# Antibody Fv variants against a Nitrospirota STAS domain-containing protein

The binder covers a mostly helical surface of a STAS domain-containing protein from Nitrospirota, along with adjoining loops and strand residues. The patch mixes hydrophobic, polar and charged side chains. All structures and changes in binding described here are predicted rather than measured.

Target sequence: MNNFSILSKTINGIVIFLPKGYVNDLGAENLEHACEEFLSKEMKKVVINFSEIQYINSIGASIFTGIVQKIAEHNGMLCFTNMKKVHSDVFEMLGITRHVKVFKEEKDAVNFLKESN

Starting Fv: VH: EVQLVESGGGLVQPGGSLRLSCAASGFTFSSFAMNWVRQAPGKGLEWVGEIMNKNVDYTTHYAESVKGRFTISRDDSKNSLYLQMNSLKTEDTAVYYCARLPWFESLLKKPSDREMPWGQGTTVTVSS VL: DIVMTQTPLSLSVTPGQPASISCKSSQSNELVALHLKVNWVLQKPGQSPQRLIYETSNRDSGVPDRFSGSGSGTDFTLKISRVEAEDVGVYYCMQLFQLPTFGQGTKLEIK

Modelled complex:
């Protein structure tokens, strides 16, 4: 079973992605393309909420380096929320979590981004 | 032109303290993580630590050899990076460089943002 | 921490001859090795380090094309196709993927 979907919502110029299911290379690439679409519309404050992610494989996780850099290229801001320890350990190993603010809950990321210029 | 200029080096006794400064110009300082790197006499380069930008709440990371003794700070309104060194040891004797060490350059559009500027260094001598 | 190990630590080269410097990472994780890139810097006598190569193989602006970088995984190489007198100094590889670490340096001298 390879179900993957991305829900998105917007709050005051902030895009919140809720990827669900299995994040492999295809899933992570789809998420990257979804980020690009909103960046092209000048929506540069992005949250990725990990709460509905069941599994991330190693190649899927590595594609997140591209997401981080693409948002930085647009002078945007990126937060992760609701990461399980297994996800955060892999992302720390890849060096990603040095470059992304991580919050336990989505509301805290939204508040942080609202206060940011 | 991107420039980094260190100052504040000098002679200090073991157990003493010293504060180094780095003045940055020619780029948007607040957008970048900044680093301290040192070089003991006749030795190679050793990373000392980093301070991130506001997007990650100015978090800091340090080499184990200096953790608990050194503190990195920055003032984005003054384009300045600082290194507070406490409980200095003779092993801390080195030239200290401030540097902008990029993570991944190939996705950065501006050529100047891909650069890796280093300062000229400031010398710290810890000796009794 | 990723340890970067350079070989050789010293080179003595006749002008016009090639030089090659190896840099190996201590990385054991396949995922990190897939993404690991290295920078090469040169510290000329009395000067600050200056980068030659970024992301393993890209020459910085103004770096002569006699310098080339290559490698992947854990093994990286800097080559100078024809050494000139101005190339004297200490060459460092470094990784910036995780917390920064440097190789020990390779001193290049003219024979």
């Amino acid at each position: 079973m390879n179900n993957f979907s991305i829900l998105s919502k917007t709050i005051n110029g902030i895009v919140i992605f809720l990827p669900k299911g299995y994040v492999n290379d295809l899933g992570a690439e789809n998420l990257e393309h979804a980020c690009e679409e909103f960046l092209s519309k000048e929506m540069k404050k992005v949250v990725i909420n990990f709460s509905e992610i069941q599994y991330i494989n190693s190649i899927g996780a590595s594609i997140f380096t591209g997401i981080v850099q693409k948002i930085a290229e647009h002078n945007g801001m990126l937060c992760f929320t609701n990461m399980k320890k297994v996800h955060s350990d892999v992302f720390e190993m890849l060096g990603i979590t040095r470059h992304v603010k991580v919050f336990k809950e989505e509301k805290d990321a939204v508040n942080f981004l609202k206060e940011s210029n | 032109e991107v420039q980094l200029v260190e100052s504040g080096g000098g002679l200090v006794q073991p157990g003493g303290s010293l504060r180094l400064s780095c003045a940055a110009s020619g780029f948007t300082f607040s957008s970048f993580a900044m680093n301290w790197v040192r070089q003991a006499p006749g030795k190679g380069l050793e990373w000392v630590g980093e301070i991130m930008n506001k997007n990650v709440d100015y978090t800091t990371h340090y080499a184990e050899s200096v953790k608990g003794r050194f503190t990195i700070s920055r003032d984005d309104s003054k384009n300045s990076l600082y290194l507070q060194m406490n409980s200095l040891k003779t092993e801390d004797t080195a030239v200290y460089y401030c540097a902008r060490l990029p993570w991944f350059e190939s996705l950065l559009k501006k050529p100047s943002d891909r650069e890796m500027p280093w300062g000229q260094g400031t010398t710290v001598t810890v000796s009794s | 921490d990723i340890v970067m190990t350079q070989t050789p630590l010293s080179l003595s080269v006749t002008p016009g001859q090639p030089a090659s410097i190896s840099c190996k990472s201590s990385q054991s994780n396949e995922l990190v090795a897939l993404h690991l890139k290295v920078n090469w810097v040169l510290q000329k006598p009395g000067q600050s380090p200056q980068r030659l190569i970024y992301e393993t193989s890209n020459r910085d602006s103004g770096v002569p094309d006699r310098f080339s970088g290559s490698g992947s995984g854990t093994d990286f190489t800097l080559k100078i196709s024809r050494v000139e007198a101005e190339d004297v100094g200490v060459y460092y590889c470094m990784q910036l993927f995780q917390l920064p670490t440097f190789g020990q340096g390779t001193k290049l001298e003219i024979k």

Binder residues carry H: for the heavy chain or L: for the light chain, and target residues have no prefix. Numbering is sequential along each chain.

## 1. L:L96K

Following L:L96K, the binder is predicted to hold the target about as tightly as the starting design, which remains the current lead. This CDR-L3 position only grazes target R98, whether as leucine or lysine, which may explain why the added charge is tolerated. Elsewhere, H:L107 gains packing against T65 and G66, while L:H35 stops packing against S62.

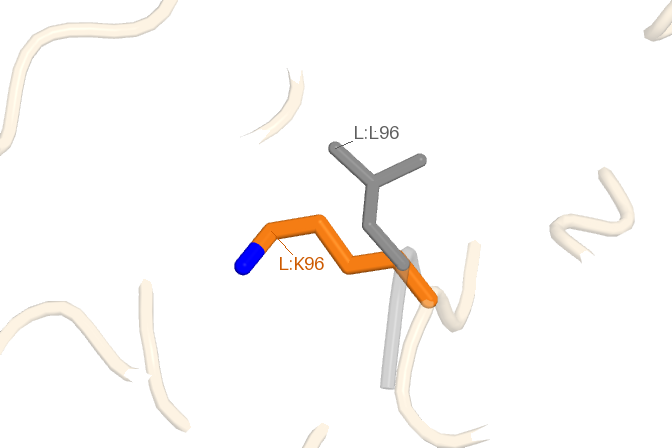
Close-up of L:L96K, with the old side chain gray and the new one orange; target residues, blue in these views, are too distant to appear here. Throughout, dashed lines are the polar contacts of just the one model drawn; the text counts only contacts that most of the models share.

## 2. L:F97S

The predicted affinity for L:F97S is essentially unaltered, and the substitution is not kept. In CDR-L3, phenylalanine rests against target L94 and makes a backbone hydrogen bond to R98. The small, polar serine only brushes L94, G95 and R98, while H:E50 gains packing against R98. The aromatic ring appears dispensable.

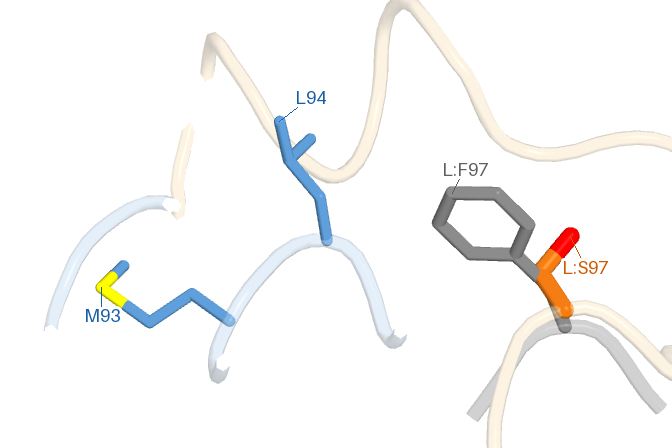
L:F97S beside target M93 and L94.

## 3. H:E50A

With H:E50A, modelled binding deteriorates sharply versus the current lead, so glutamate stays. This CDR-H2 residue forms a salt bridge with target R98, which alanine's methyl group cannot make. The mutant cannot be placed reliably on the target, so its contacts are unknown, but losing the charge pair is the likely cause.

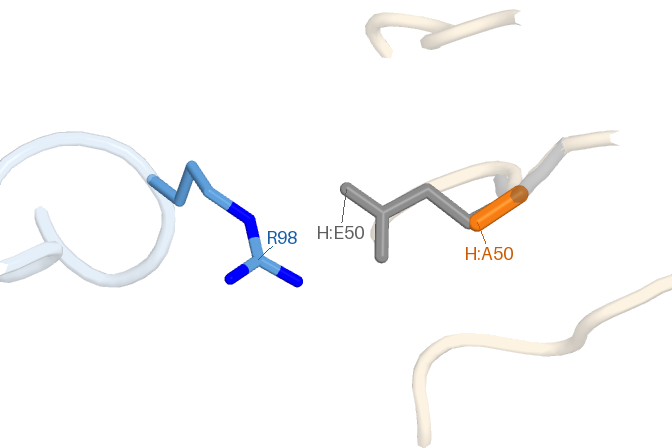
H:E50A and target R98, with the mutant laid onto the earlier design's pose.

## 4. L:Q98W

Following L:Q98W, the binder is expected to bind less tightly, and the current lead stands. The CDR-L3 glutamine hydrogen-bonds to the backbone of target M93 and, through its own backbone, to R98. Tryptophan preserves these bonds and adds packing against M93.

Elsewhere, H:N55 gains packing against L78 and hydrogen bonds to the L78 and H99 backbones, but H:L107 loses its packing with Q69 and L:L31 with L94. The bulky indole may shift the fit unfavorably, though these mixed changes do not settle the cause.

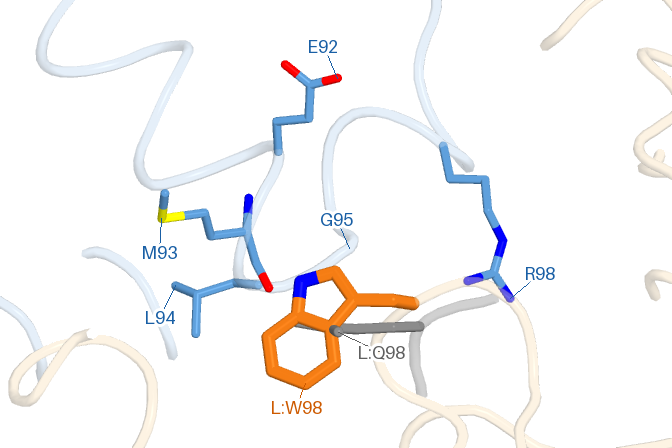
L:Q98W with target E92, M93, L94, G95 and R98.

## 5. H:E50L

The predicted affinity for H:E50L is compromised, and the mutant is set aside. Leucine gives up the salt bridge to target R98 and finds no consistent contact of its own. Nearby H:M52 now lies against R98, but nonpolar packing apparently cannot replace a complementary charge.

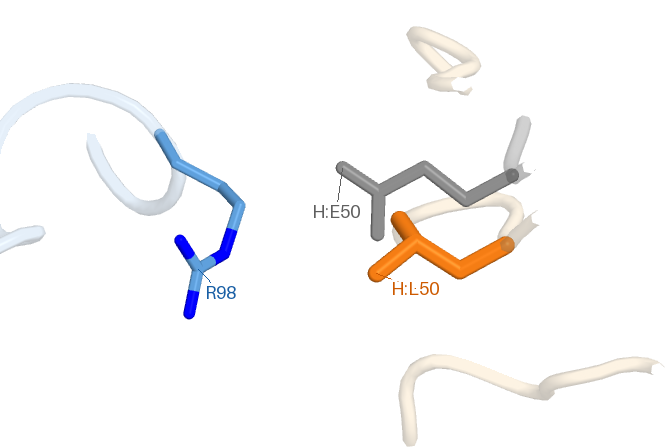
H:E50L near target R98.

## 6. H:E50S

With H:E50S, computed binding falls far below that of the current lead, which again keeps its glutamate. No dependable bound arrangement emerges for this mutant. Serine is polar but short and uncharged, so polarity alone seems insufficient opposite target R98. Leucine's milder penalty, compared with alanine and serine, suggests that bulk here also has some value.

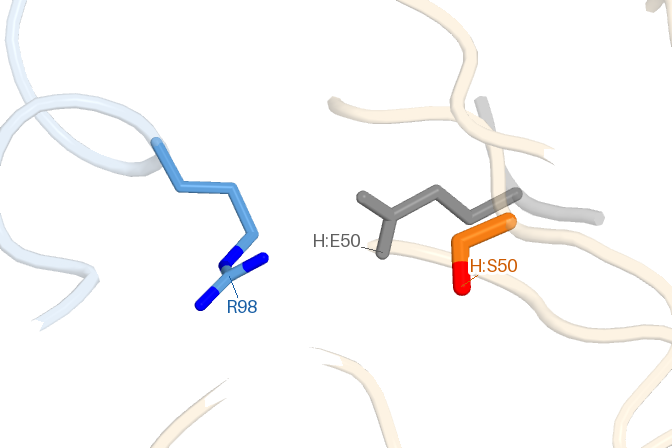
H:E50S near target R98.

## 7. L:H35F

Following L:H35F, the binder is predicted to bind about as tightly as the current lead, which is unchanged. The CDR-L1 histidine sits against target S62 and hydrogen-bonds to it. Phenylalanine cannot form that bond but spreads across S58, S62 and L94, while H:M52 gains contact with R98. Broader packing plausibly offsets the lost polar interaction.

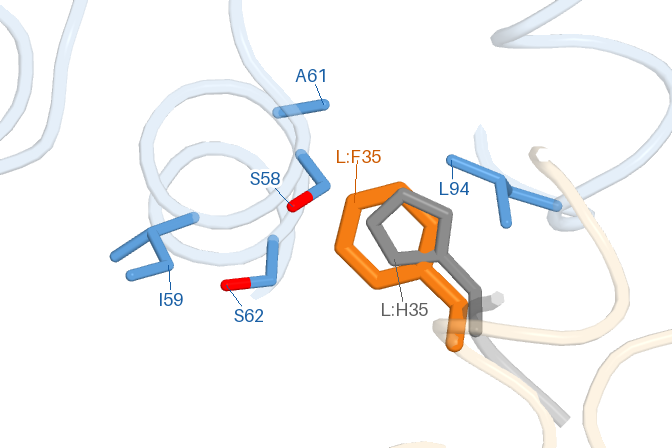
L:H35F with target S58, I59, A61, S62 and L94, with the old binder laid onto the new pose.

## 8. L:L31M

Modelled affinity for L:L31M is about the same, so leucine stays at this CDR-L1 position. Both side chains contact target S58, but the flexible methionine packs against V90 in place of L94, apparently an even hydrophobic trade. H:E50 and H:L107 gain packing with R98 and T65, respectively. Meanwhile, H:D57 loses its packing with K101, and L:F97 its backbone bond to R98.

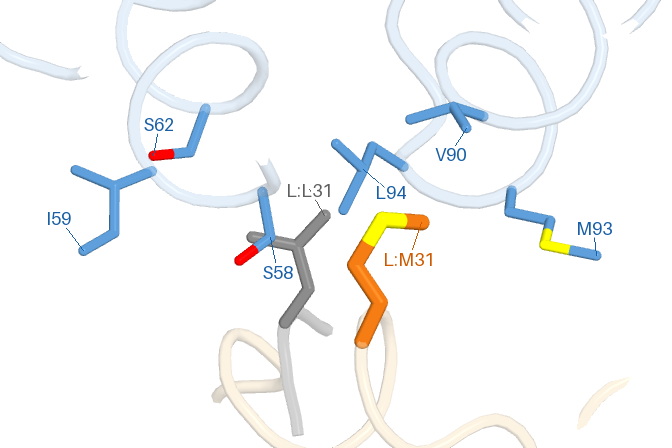
L:L31M among target S58, I59, S62, V90, M93 and L94.

## 9. H:D57Q

With H:D57Q, predicted binding holds steady, and the current lead is retained. The CDR-H2 aspartate lies against target K101 and forms a salt bridge with it, whereas the neutral glutamine leans on F112. H:L107 picks up T65 and L:L31 picks up V90, while the L:F97 backbone bond to R98 disappears. This salt bridge seems much easier to give up than the one at H:E50.

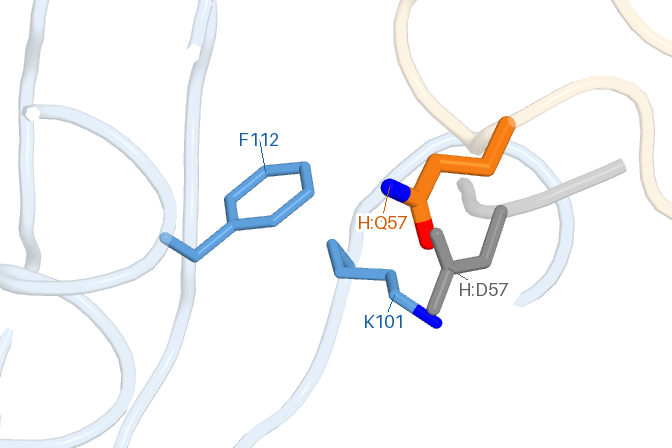
H:D57Q with target K101 and F112.

## 10. L:H35N

Following L:H35N, the binder is expected to bind more tightly, and this mutant becomes the current lead. Histidine's hydrogen bond and packing with target S62 give way to glancing contacts with S62 and L94. These contacts do not explain the gain. A compact amide may be easier to accommodate beside S62, although the tolerance of phenylalanine argues against simple crowding.

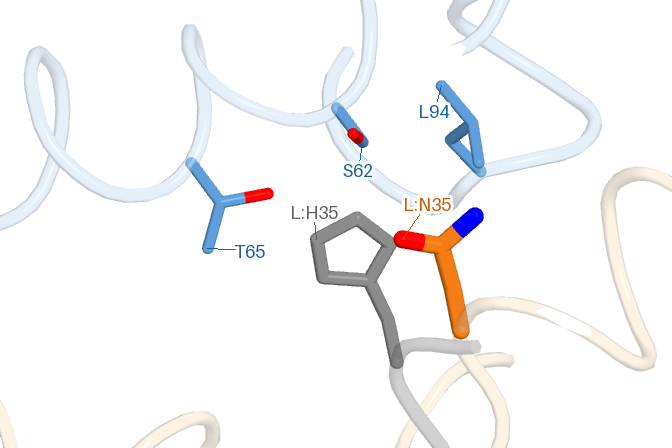
L:H35N with target S62, T65 and L94.

## 11. L:F97L

The predicted affinity for L:F97L is improved, and the substitution joins L:H35N in the current lead. Leucine maintains the packing against target L94 and makes the backbone hydrogen bond to R98, which phenylalanine shows in the starting design but lacks in the L:H35N background. In CDR-H3, H:W103 gains a backbone bond to Q69, and H:L108 settles against Q69 and E73.

Leucine may suit the site because it keeps the hydrophobic contact that serine surrenders while taking less room than phenylalanine.

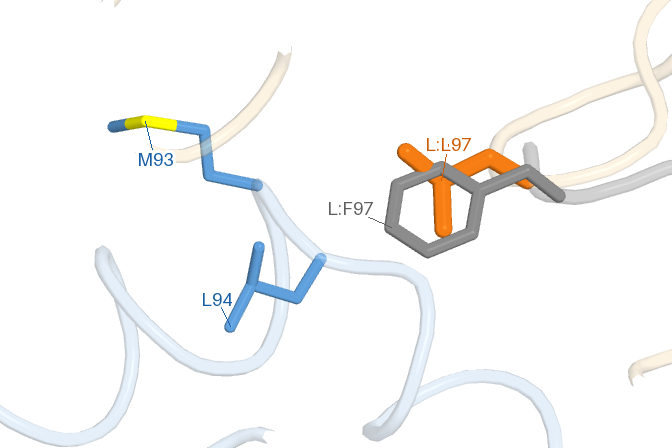
L:F97L beside target M93 and L94.

## 12. H:D57G

With H:D57G, computed binding stays roughly level with the current lead, and the substitution is not carried forward. Glycine loses aspartate's salt bridge to target K101 and its packing with K101 and F112, leaving only a faint touch on F112. H:N55 gains a hydrogen bond to N75, while H:L108 releases Q69 and E73 and H:K109 loses its backbone bond to E73. As with glutamine, the K101 charge pair looks optional.

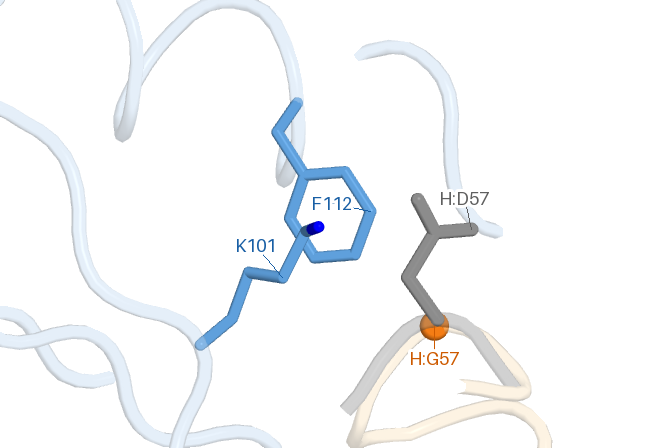
H:D57G with target K101 and F112.

## 13. L:Q98F

Following L:Q98F, the binder is predicted to bind far less tightly, so glutamine stays. Phenylalanine lies against target M93 and keeps the backbone bond to R98, but its ring cannot donate a hydrogen bond to the M93 backbone. Tryptophan can, which may account for its smaller penalty, albeit in an earlier background.

The heavy chain's contacts also change. H:S31 gains a bond to the A72 backbone, but H:D113 approaches the like-charged E73. H:N55 loses its bond to the G76 backbone, H:D57 its packing with K101, and H:L107 its packing with Q69.

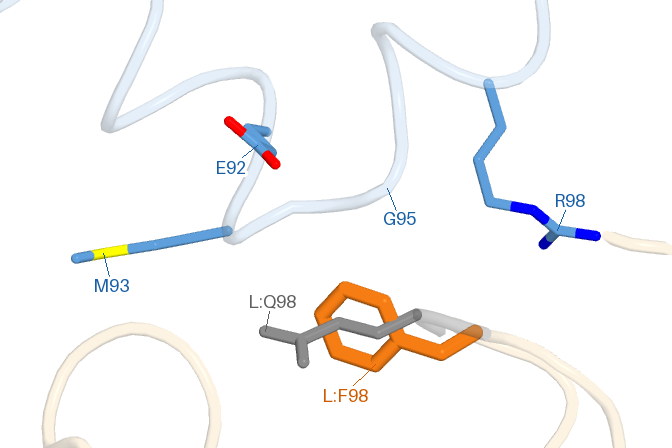
L:Q98F with target E92, M93, G95 and R98.

## 14. H:S31R

Modelled affinity for H:S31R is improved, and the substitution is added to the current lead. In CDR-H1, serine just reaches target N75, while the longer arginine skims A72, E73 and N75. A positive charge near the acidic E73 could help, but no salt bridge appears, so this explanation is tentative.

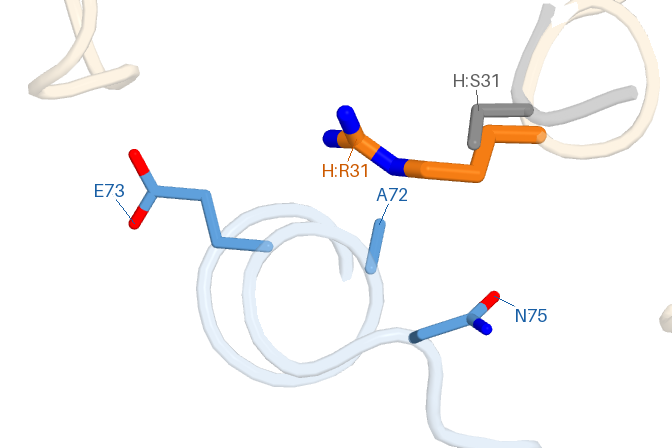
H:S31R with target A72, E73 and N75.

## 15. H:W103K

With H:W103K, predicted binding deteriorates versus the current lead, and tryptophan is retained. This CDR-H3 residue packs across target T65, V68, Q69, G95, I96 and H99 and makes a backbone hydrogen bond to Q69. Lysine keeps the H99 contact and bonds to the G95 backbone, but brings its positive charge close to R98. H:V56 also loses packing with K101, and L:L31 with V90. Reduced hydrophobic coverage and charge repulsion probably both contribute.

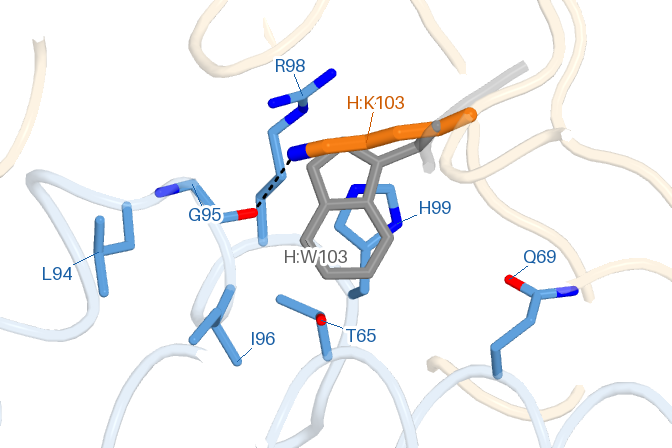
H:W103K among target T65, Q69, L94, G95, I96, R98 and H99.

## The final design and what this target favors

The best design overall combines L:H35N, L:F97L and H:S31R. Its predicted binding is far better than that of the starting Fv, and its interface is modelled with confidence.

Final Fv: VH: EVQLVESGGGLVQPGGSLRLSCAASGFTFSRFAMNWVRQAPGKGLEWVGEIMNKNVDYTTHYAESVKGRFTISRDDSKNSLYLQMNSLKTEDTAVYYCARLPWFESLLKKPSDREMPWGQGTTVTVSS VL: DIVMTQTPLSLSVTPGQPASISCKSSQSNELVALNLKVNWVLQKPGQSPQRLIYETSNRDSGVPDRFSGSGSGTDFTLKISRVEAEDVGVYYCMQLLQLPTFGQGTKLEIK

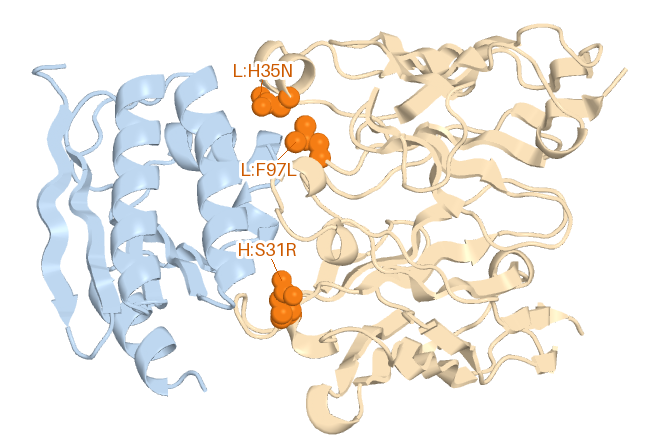
The whole final complex, with the target pale blue, the binder pale orange and the side chains that differ from the start shown as orange spheres.

The predictions favor an interface carried by H:E50, H:W103 and L:Q98. These supply an acidic partner for target R98, a broad aromatic side chain spanning the surface from T65 to H99, and a slim hydrogen-bond donor for the M93 backbone.

Around them, the predictions prefer a medium-sized hydrophobic residue at L:97 against L94, and arginine at H:31 near E73. They also favor asparagine at L:35, which in the final complex hydrogen-bonds to S62 and rests against L94. Positions L:31, L:96 and H:57 tolerate the substitutions tried.

The changes to avoid, by these predictions, are uncharged and especially small residues at H:50, aromatics at L:98, particularly one that cannot donate a hydrogen bond, and lysine at H:103, where it faces the positive charge of R98.